A glutamate on a loop of the target, its negative charge within reach of an approaching antibody, marks the site examined here. The target is the PpiC domain of the chaperone SurA from Cupriavidus metallidurans, and the binder is an antibody Fv.

Target sequence: PTEFNVAQILVRVPEDASDAQKAQLKTKAEGLLKQVQGGADFAELAKANSEAPEASQGGSLGFREIGRLPAVFANAVVDLQPGAVVPEVLESANGFHVVKLVS

Starting design: VH: QVQLQQSGAELVRPGTSVKVSCKASGYTFTNYYIEWIKQRPGQGLEWIGVINPGSGNANYNEKFRVKATLTADKSSSTAYMQLSSLTSDDSAVYFCAREDTTYWGQGTLVTVSA VL: DIVMTQAAPSVPVTPGESVSISCRSSKSINPNFFGNDLFWFLQRPGQSPQVLIYRASTLRSGVPDRFSGSGSGTAFTLRISRVEAEDVGVYYCMQDEALVLTFGSGTRLEIK

Computed backbone of the complex, before any changes:
Amino acid sequence: PTEFNVAQILVRVPEDASDAQKAQLKTKAEGLLKQVQGGADFAELAKANSEAPEASQGGSLGFREIGRLPAVFANAVVDLQPGAVVPEVLESANGFHVVKLVS
Amino acid sequence: QVQLQQSGAELVRPGTSVKVSCKASGYTFTNYYIEWIKQRPGQGLEWIGVINPGSGNANYNEKFRVKATLTADKSSSTAYMQLSSLTSDDSAVYFCAREDTTYWGQGTLVTVSA
Amino acid sequence: DIVMTQAAPSVPVTPGESVSISCRSSKSINPNFFGNDLFWFLQRPGQSPQVLIYRASTLRSGVPDRFSGSGSGTAFTLRISRVEAEDVGVYYCMQDEALVLTFGSGTRLEIK
């Protein structure tokens, strides 16, 4: 398919975060990933935990062409099956992301 | 420690092509798109396009679709922009920037002169 | 396409005074996937643009706190308190919608 429905949970890392703060935030994101892998509802975790604008909508970014997704998302989801969660926390300049390919 | 190092200034003739490079260091090259921006002397900033260095896929500002070709070489962590069929309107400084736009190359001056 | 407008091409200022630089968009600006919507850049003569403000009001690390950003929707302002000689340059606003970058036309800050 030429479009992907991707959802995220963002744990934001402030630009001036110390190494210790960054490690704590990564651990938080990894904990959220483990909860999703254990069967927790992604949309509900996003509403409760995500610092991204789409948190109230369950983290959904809607359908987008692969070239309109951030590179780290695009690279992680291109070979994923619908419904799957990227099996590792993804890092960007804005923080740590738990990412699911909804469809 | 993130750095984008661009190739040096180019003096070229009309009708030829030029290839500008942008070598990335200090981060994982495939995790961020590379943006390309044009600035003519005394003028503002114009977005040319963007490339995913992992996949090689590029998207262009329609104004530059025929003029510019973006590529990337993962093994050298280097992005490239080729400008074809050069005219004096192509004389400008060209910048690369990382996807989050917080890191920019130093710029490459291209001068097209008969 | 979104158009970013900086109505003032230049603003003269006396050192120590405060100034504001305006930017308007033709449509409401939506945050990108990372929550970033509007950026402010300074380009000093002969240099690359540098980010001062992202997410409309968040200072980049290392930027003096006499710079501040505000606004939402279609109207945004960069404020510079107690302007110094090193602040000379051209200020650009920029929006990033789905990896399509659109810059304002620039406002040159000139010391009187």

All structures here are computed, and each verdict on binding is a prediction drawn from the modelled interface, not a measurement. Binder residues carry the prefix HC (heavy chain) or LC (light chain), and unprefixed residues belong to the target. Numbering runs sequentially along each chain and follows no antibody scheme. Each candidate is built from the best design so far, called the template, and compared with it.

At the outset, the heavy chain faces the target's L69, A71, N75 and A93. The light chain meets the loop glutamate, E15, through CDR-L2, touches R68 through CDR-L3, and lays the phenylalanines of CDR-L1 around P70.

## Candidate 1: HC R98I

HC R98, at the base of CDR-H3, only grazes the target's A93 and is swapped for isoleucine. The modelled interaction gets much weaker, and the template stands. The candidate cannot be placed reliably on the target. Since the arginine makes so little contact, its likely role is to support the loop's shape.

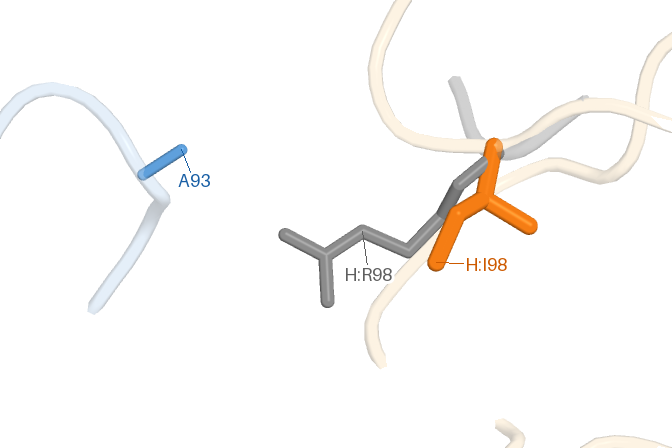
HC R98I, laid onto the earlier pose near target A93, with the old side chain gray, the new one orange and the target blue. In every panel, a dashed line is a polar contact in that particular model; only those that persist from model to model count as bonds in the text.

## Candidate 2: HC G54Y

Tyrosine replaces HC G54, a CDR-H2 residue with no lasting target contact. The candidate comes out ahead in the prediction and becomes the template. The new ring rests against N75, probably covering helix surface that glycine cannot reach. Elsewhere, HC N31 gains contact with V72, while LC F34 loses its backbone hydrogen bond to N94.

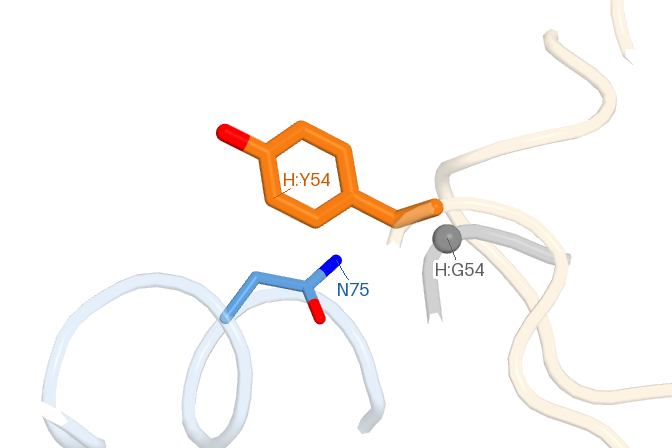
HC G54Y beside target N75.

## Candidate 3: HC N52D and LC N32P

HC N52 in CDR-H2, which hydrogen-bonds to N75, becomes aspartate, and LC N32 in CDR-L1, which has no regular partner, becomes proline. The pair underperforms badly in silico and is discarded. No dependable binding arrangement emerges. Aspartate lacks the amide's hydrogen-bond donor and proline restricts the backbone, so either swap could be responsible.

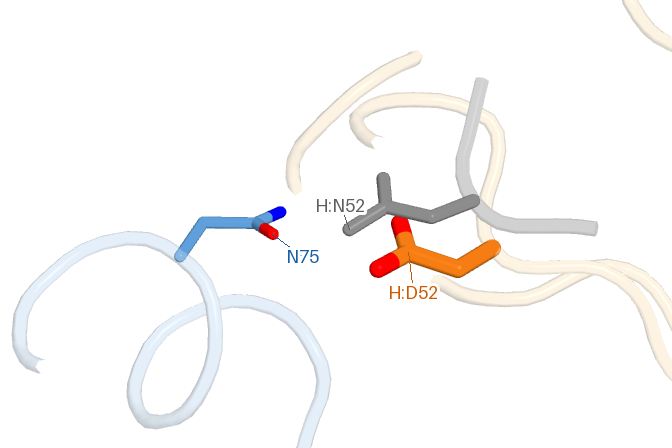
HC N52D beside target N75.

## Candidate 4: HC N31F

In CDR-H1, HC N31 lies against V72 and is swapped for phenylalanine. This is predicted to diminish binding, so the asparagine stays. The ring still touches V72, and the contacts do not explain the decline. A hydrophobic neighbour is apparently not reason enough for a large aromatic residue here.

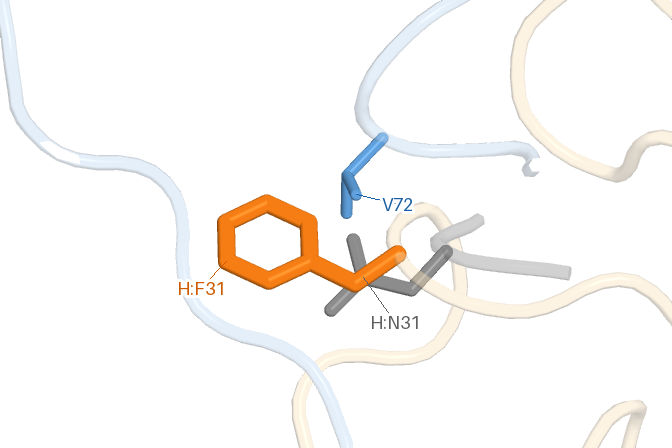
HC N31F next to target V72.

## Candidate 5: LC L101N

LC L101 in CDR-L3, which leans on R68, gives way to asparagine. The prediction is essentially unchanged, and the template keeps its leucine. The asparagine makes no persistent contact, suggesting that this particular touch on R68 contributes little.

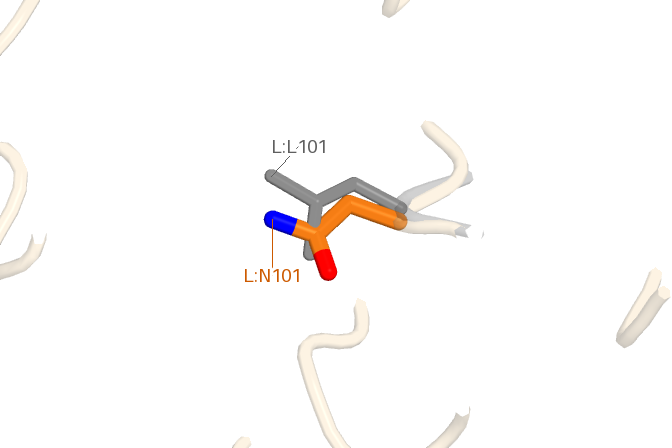
LC L101N, with the old binder laid onto the new pose and no target residue close enough to draw.

## Candidate 6: HC Y33E

Glutamate replaces HC Y33 of CDR-H1, which hydrogen-bonds to the backbone of I66 and L69 and lies against G67 and A71. The modelled interface deteriorates, and the swap is dropped. Glutamate retains only the A71 contact, and HC N31 leaves V72, although LC F33 now meets F73 and LC Y54 rests on E15. The likely cause is that a shorter, charged side chain supplies neither the ring's broad surface nor its hydroxyl donor.

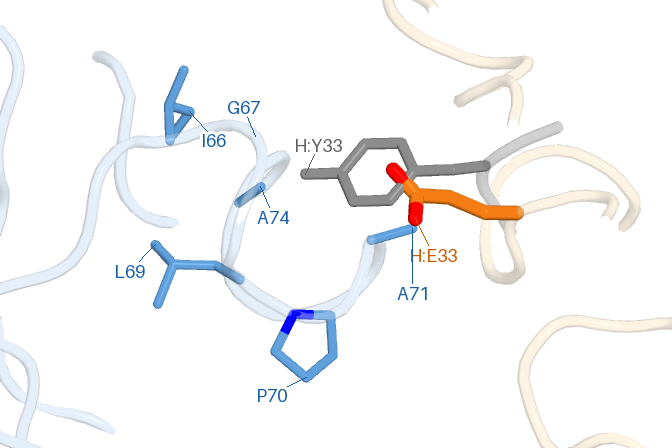
HC Y33E with target I66, G67, L69, P70, A71 and A74.

## Candidate 7: LC N32E

LC N32, still without a regular partner, is this time swapped for glutamate. The modelled interaction gets stronger, and the swap is carried forward. The glutamate lies against P53 in a target loop. No salt bridge appears, so the benefit may come from longer reach or an adjustment of CDR-L1.

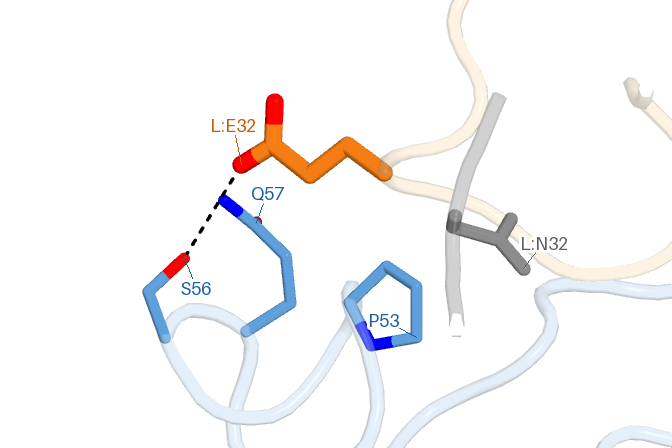
LC N32E near target P53, S56 and Q57, with the old binder laid onto the new pose.

## Candidate 8: HC T102R and LC L99R

Arginine replaces both HC T102 in CDR-H3, which has no lasting contact, and LC L99 in CDR-L3, which rests on R68. The candidate outperforms the template in silico and takes its place. HC R102 lies along E15, forms a salt bridge with it and hydrogen-bonds to N94, while LC R99 keeps the R68 contact. The new charge pair is a plausible source of the gain, but neither swap is tested alone.

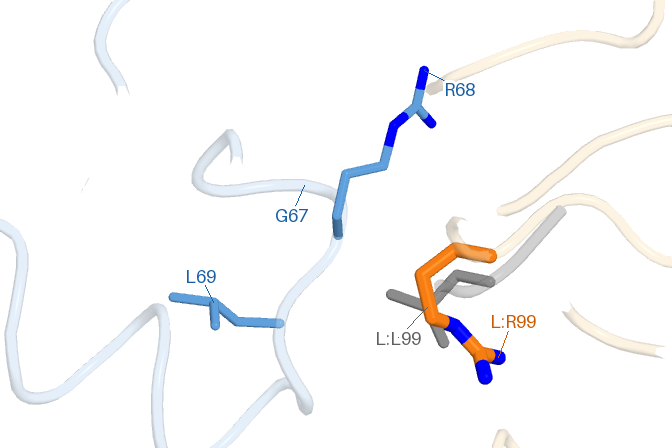
LC L99R with target G67, R68 and L69.

## Candidate 9: HC N59Q and LC S61I

HC N59 in CDR-H2, which just brushes G67, becomes glutamine. LC S61 in CDR-L2, which touches E15 and hydrogen-bonds to it through its own backbone, becomes isoleucine. The candidate comes out level in the prediction, and neither swap is kept. Glutamine remains at the margin, while isoleucine preserves the E15 contacts and also reaches D16. A bond made by the backbone probably explains the tolerance for such a different side chain.

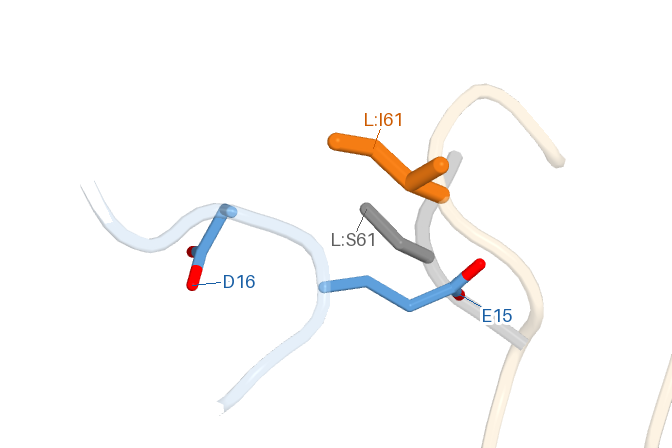
LC S61I beside target E15 and D16.

## Candidate 10: HC N59Q

The same swap of HC N59, at the fringe of G67, is now made alone. Again the modelled interface holds steady, and the template is retained. Glutamine only skims G67, while LC E32 regains a P53 contact that has lapsed in the template. This result suggests that the preceding pair hides no large opposing effects.

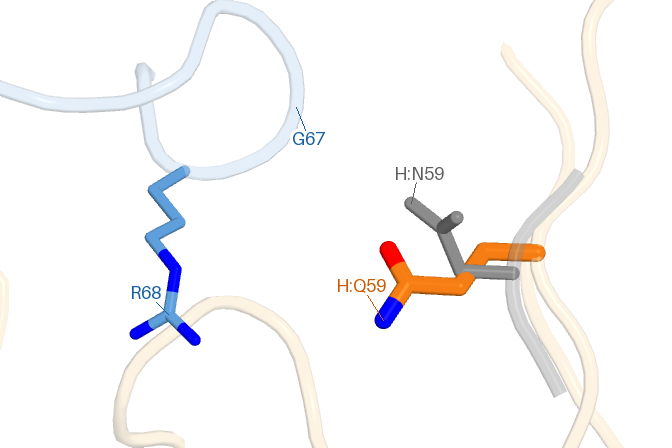
HC N59Q near target G67 and R68.

## Candidate 11: LC F33Y

Tyrosine replaces LC F33 in CDR-L1, a residue that has broad contacts in the starting design but by now only grazes P53 and Q57. Predicted binding hardly moves, and phenylalanine stays. The tyrosine finds no consistent partner, presumably because the ring is now peripheral.

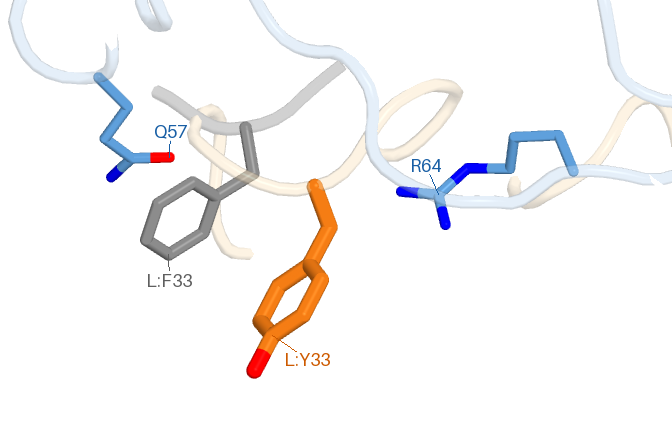
LC F33Y with target Q57 and R64.

## Candidate 12: HC Y54F

HC Y54, which rests against N75, loses its hydroxyl in a swap to phenylalanine. The candidate roughly matches the template in silico and does not replace it. The ring still meets N75, and HC Y32 gains contact with S92. The earlier benefit at this position therefore seems to come from the ring itself.

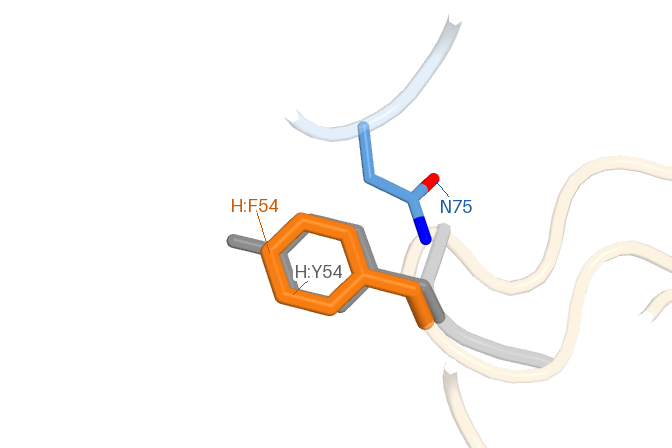
HC Y54F beside target N75.

## Candidate 13: HC N31D and HC R102F

HC N31, in contact with V72, becomes aspartate, and HC R102, the partner of E15 and N94, becomes phenylalanine. Together they are predicted to diminish binding sharply, and both are discarded. Aspartate stays on V72 and adds a hydrogen bond between the two backbones, and HC D100 gains one to the backbone of A93. Phenylalanine, however, has no lasting hold on the target. Loss of the arginine's polar contacts is the likelier cause, though the new negative charge may also matter.

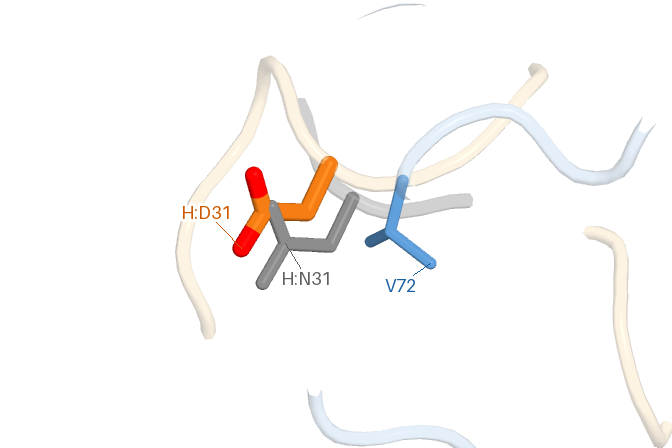
HC N31D next to target V72.

## Candidate 14: HC E99P

Proline replaces HC E99 of CDR-H3, which hydrogen-bonds to the backbone of A71. The modelled interface deteriorates severely, so the glutamate remains. Proline does not engage the target, and the effect spreads: HC D100 leaves A93, HC R102 loses its bond to N94, and LC F34 leaves R64, although LC R55 gains a bond to N94. Proline probably distorts the loop as well as removing a hydrogen-bond acceptor.

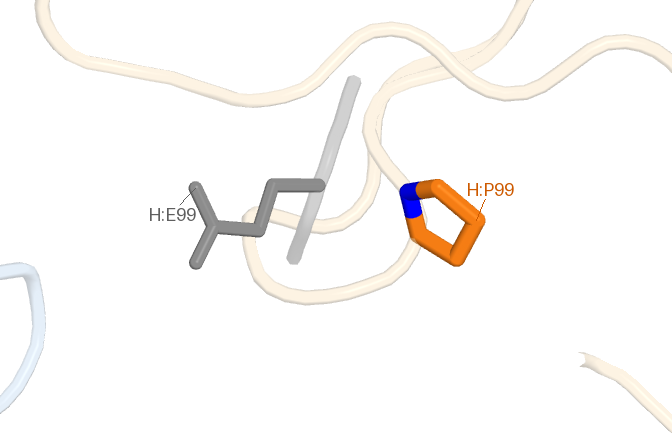
HC E99P, with the old binder laid onto the new pose and no target residue near enough to show.

## Candidate 15: LC R60N

LC R60 in CDR-L2 forms a salt bridge with E15 and is swapped for asparagine. This candidate comes out far behind in the prediction and is set aside. Asparagine scarcely reaches E15, and HC D100 loses contact with A93. A long, positive side chain appears to matter here even with HC R102 present.

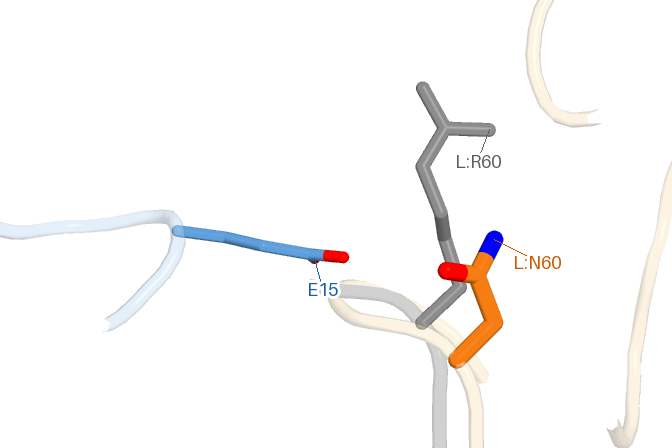
LC R60N beside target E15.

## Candidate 16: HC D100N

HC D100 in CDR-H3, which sits against A93, becomes its neutral counterpart, asparagine. The modelled interaction is about as strong as before, and the template stands. Contact with A93 becomes marginal, and HC Y32 loses its hydrogen bond to that residue's backbone. Neither the charge nor these contacts seem decisive.

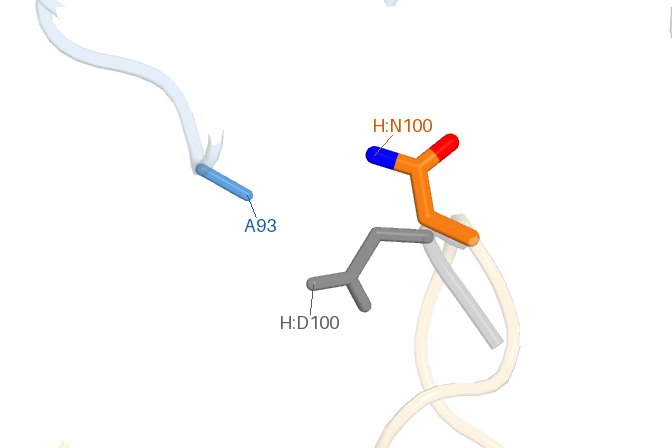
HC D100N near target A93.

## Candidate 17: HC T30S and LC R55E

Serine replaces HC T30 in CDR-H1, whose backbone hydrogen-bonds to N75, and glutamate replaces LC R55 in CDR-L2, which lies close to the similarly charged R12. Predicted binding stays much the same, and neither swap is adopted. Serine keeps the backbone bond, glutamate forms a salt bridge with R12, and HC Y32 loses its bond to A93. The contacts leave the lack of gain unexplained, although a salt bridge can cost about as much in lost hydration as it returns.

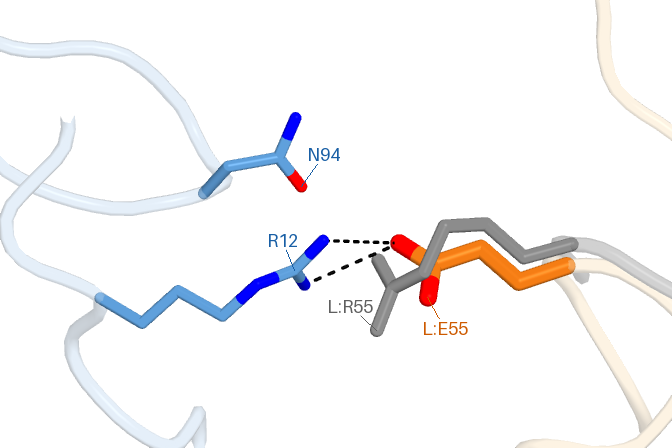
LC R55E with target R12 and N94.

## Candidate 18: HC R102Q and LC R99I

HC R102, which engages E15 and N94, becomes glutamine, while LC R99, lying against R68, becomes isoleucine. The pair underperforms in silico, so both arginines stay. Glutamine makes no lasting contact, and the binder shifts on the target. Isoleucine meets E65 and G67 and makes a backbone hydrogen bond to R68, which also gains a salt bridge from HC E35. HC Y33 trades L69 and P70 for I66 and G67, and HC D100 leaves A93. The new contacts may fail to repay the lost bridge to E15, but the two swaps cannot be separated.

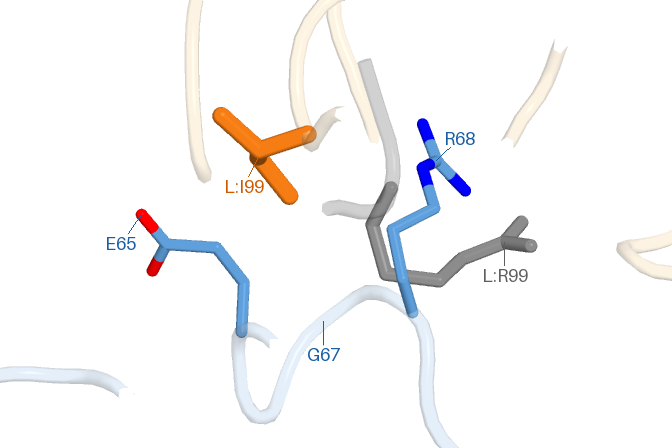
LC R99I with target E65, G67 and R68, the old binder laid onto the new pose.

## What the predictions favor

The best design overall is candidate 8, which carries HC G54Y, HC T102R, LC N32E and LC L99R. It comes out far ahead of the starting design in the prediction, and its interface is modelled with confidence.

Final design: VH: QVQLQQSGAELVRPGTSVKVSCKASGYTFTNYYIEWIKQRPGQGLEWIGVINPYSGNANYNEKFRVKATLTADKSSSTAYMQLSSLTSDDSAVYFCAREDTRYWGQGTLVTVSA VL: DIVMTQAAPSVPVTPGESVSISCRSSKSINPEFFGNDLFWFLQRPGQSPQVLIYRASTLRSGVPDRFSGSGSGTAFTLRISRVEAEDVGVYYCMQDEARVLTFGSGTRLEIK

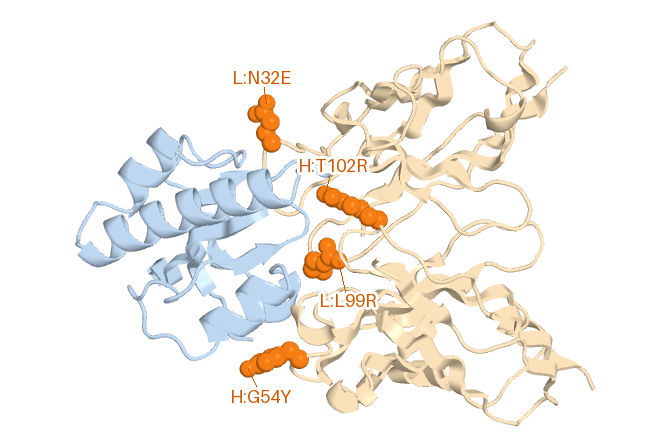
The whole final complex, with the target pale blue, the binder pale orange and the side chains that differ from the start as orange spheres.

The predictions favor long, positive side chains around the target's E15. The evidence is direct for LC R60 and suggestive for HC R102, which changes only in paired swaps. Charge matching does not pay everywhere, since the candidate that bridges to R12 gains nothing.

Along the largely helical stretch from I66 to N75, the predictions favor aromatic rings and hydrogen bonds to the target's backbone. HC Y33 and HC E99 supply those bonds, and either tyrosine or phenylalanine serves at HC 54, where it shares N75 with HC N52. Glutamate is preferred to asparagine at LC 32, although its P53 contact is not constant. HC 59, HC 100, LC 33, LC 61 and LC 101 tolerate the swaps tried without benefiting.

The swaps to avoid are those that strip positive charge from beside E15, exchange the HC Y33 ring for an acid, put phenylalanine at HC 31 or put proline at HC 99. The combination of HC N52D and LC N32P is also disfavored. HC R98 is best kept as well: it hardly meets the target, yet predicted binding falls steeply when isoleucine takes its place.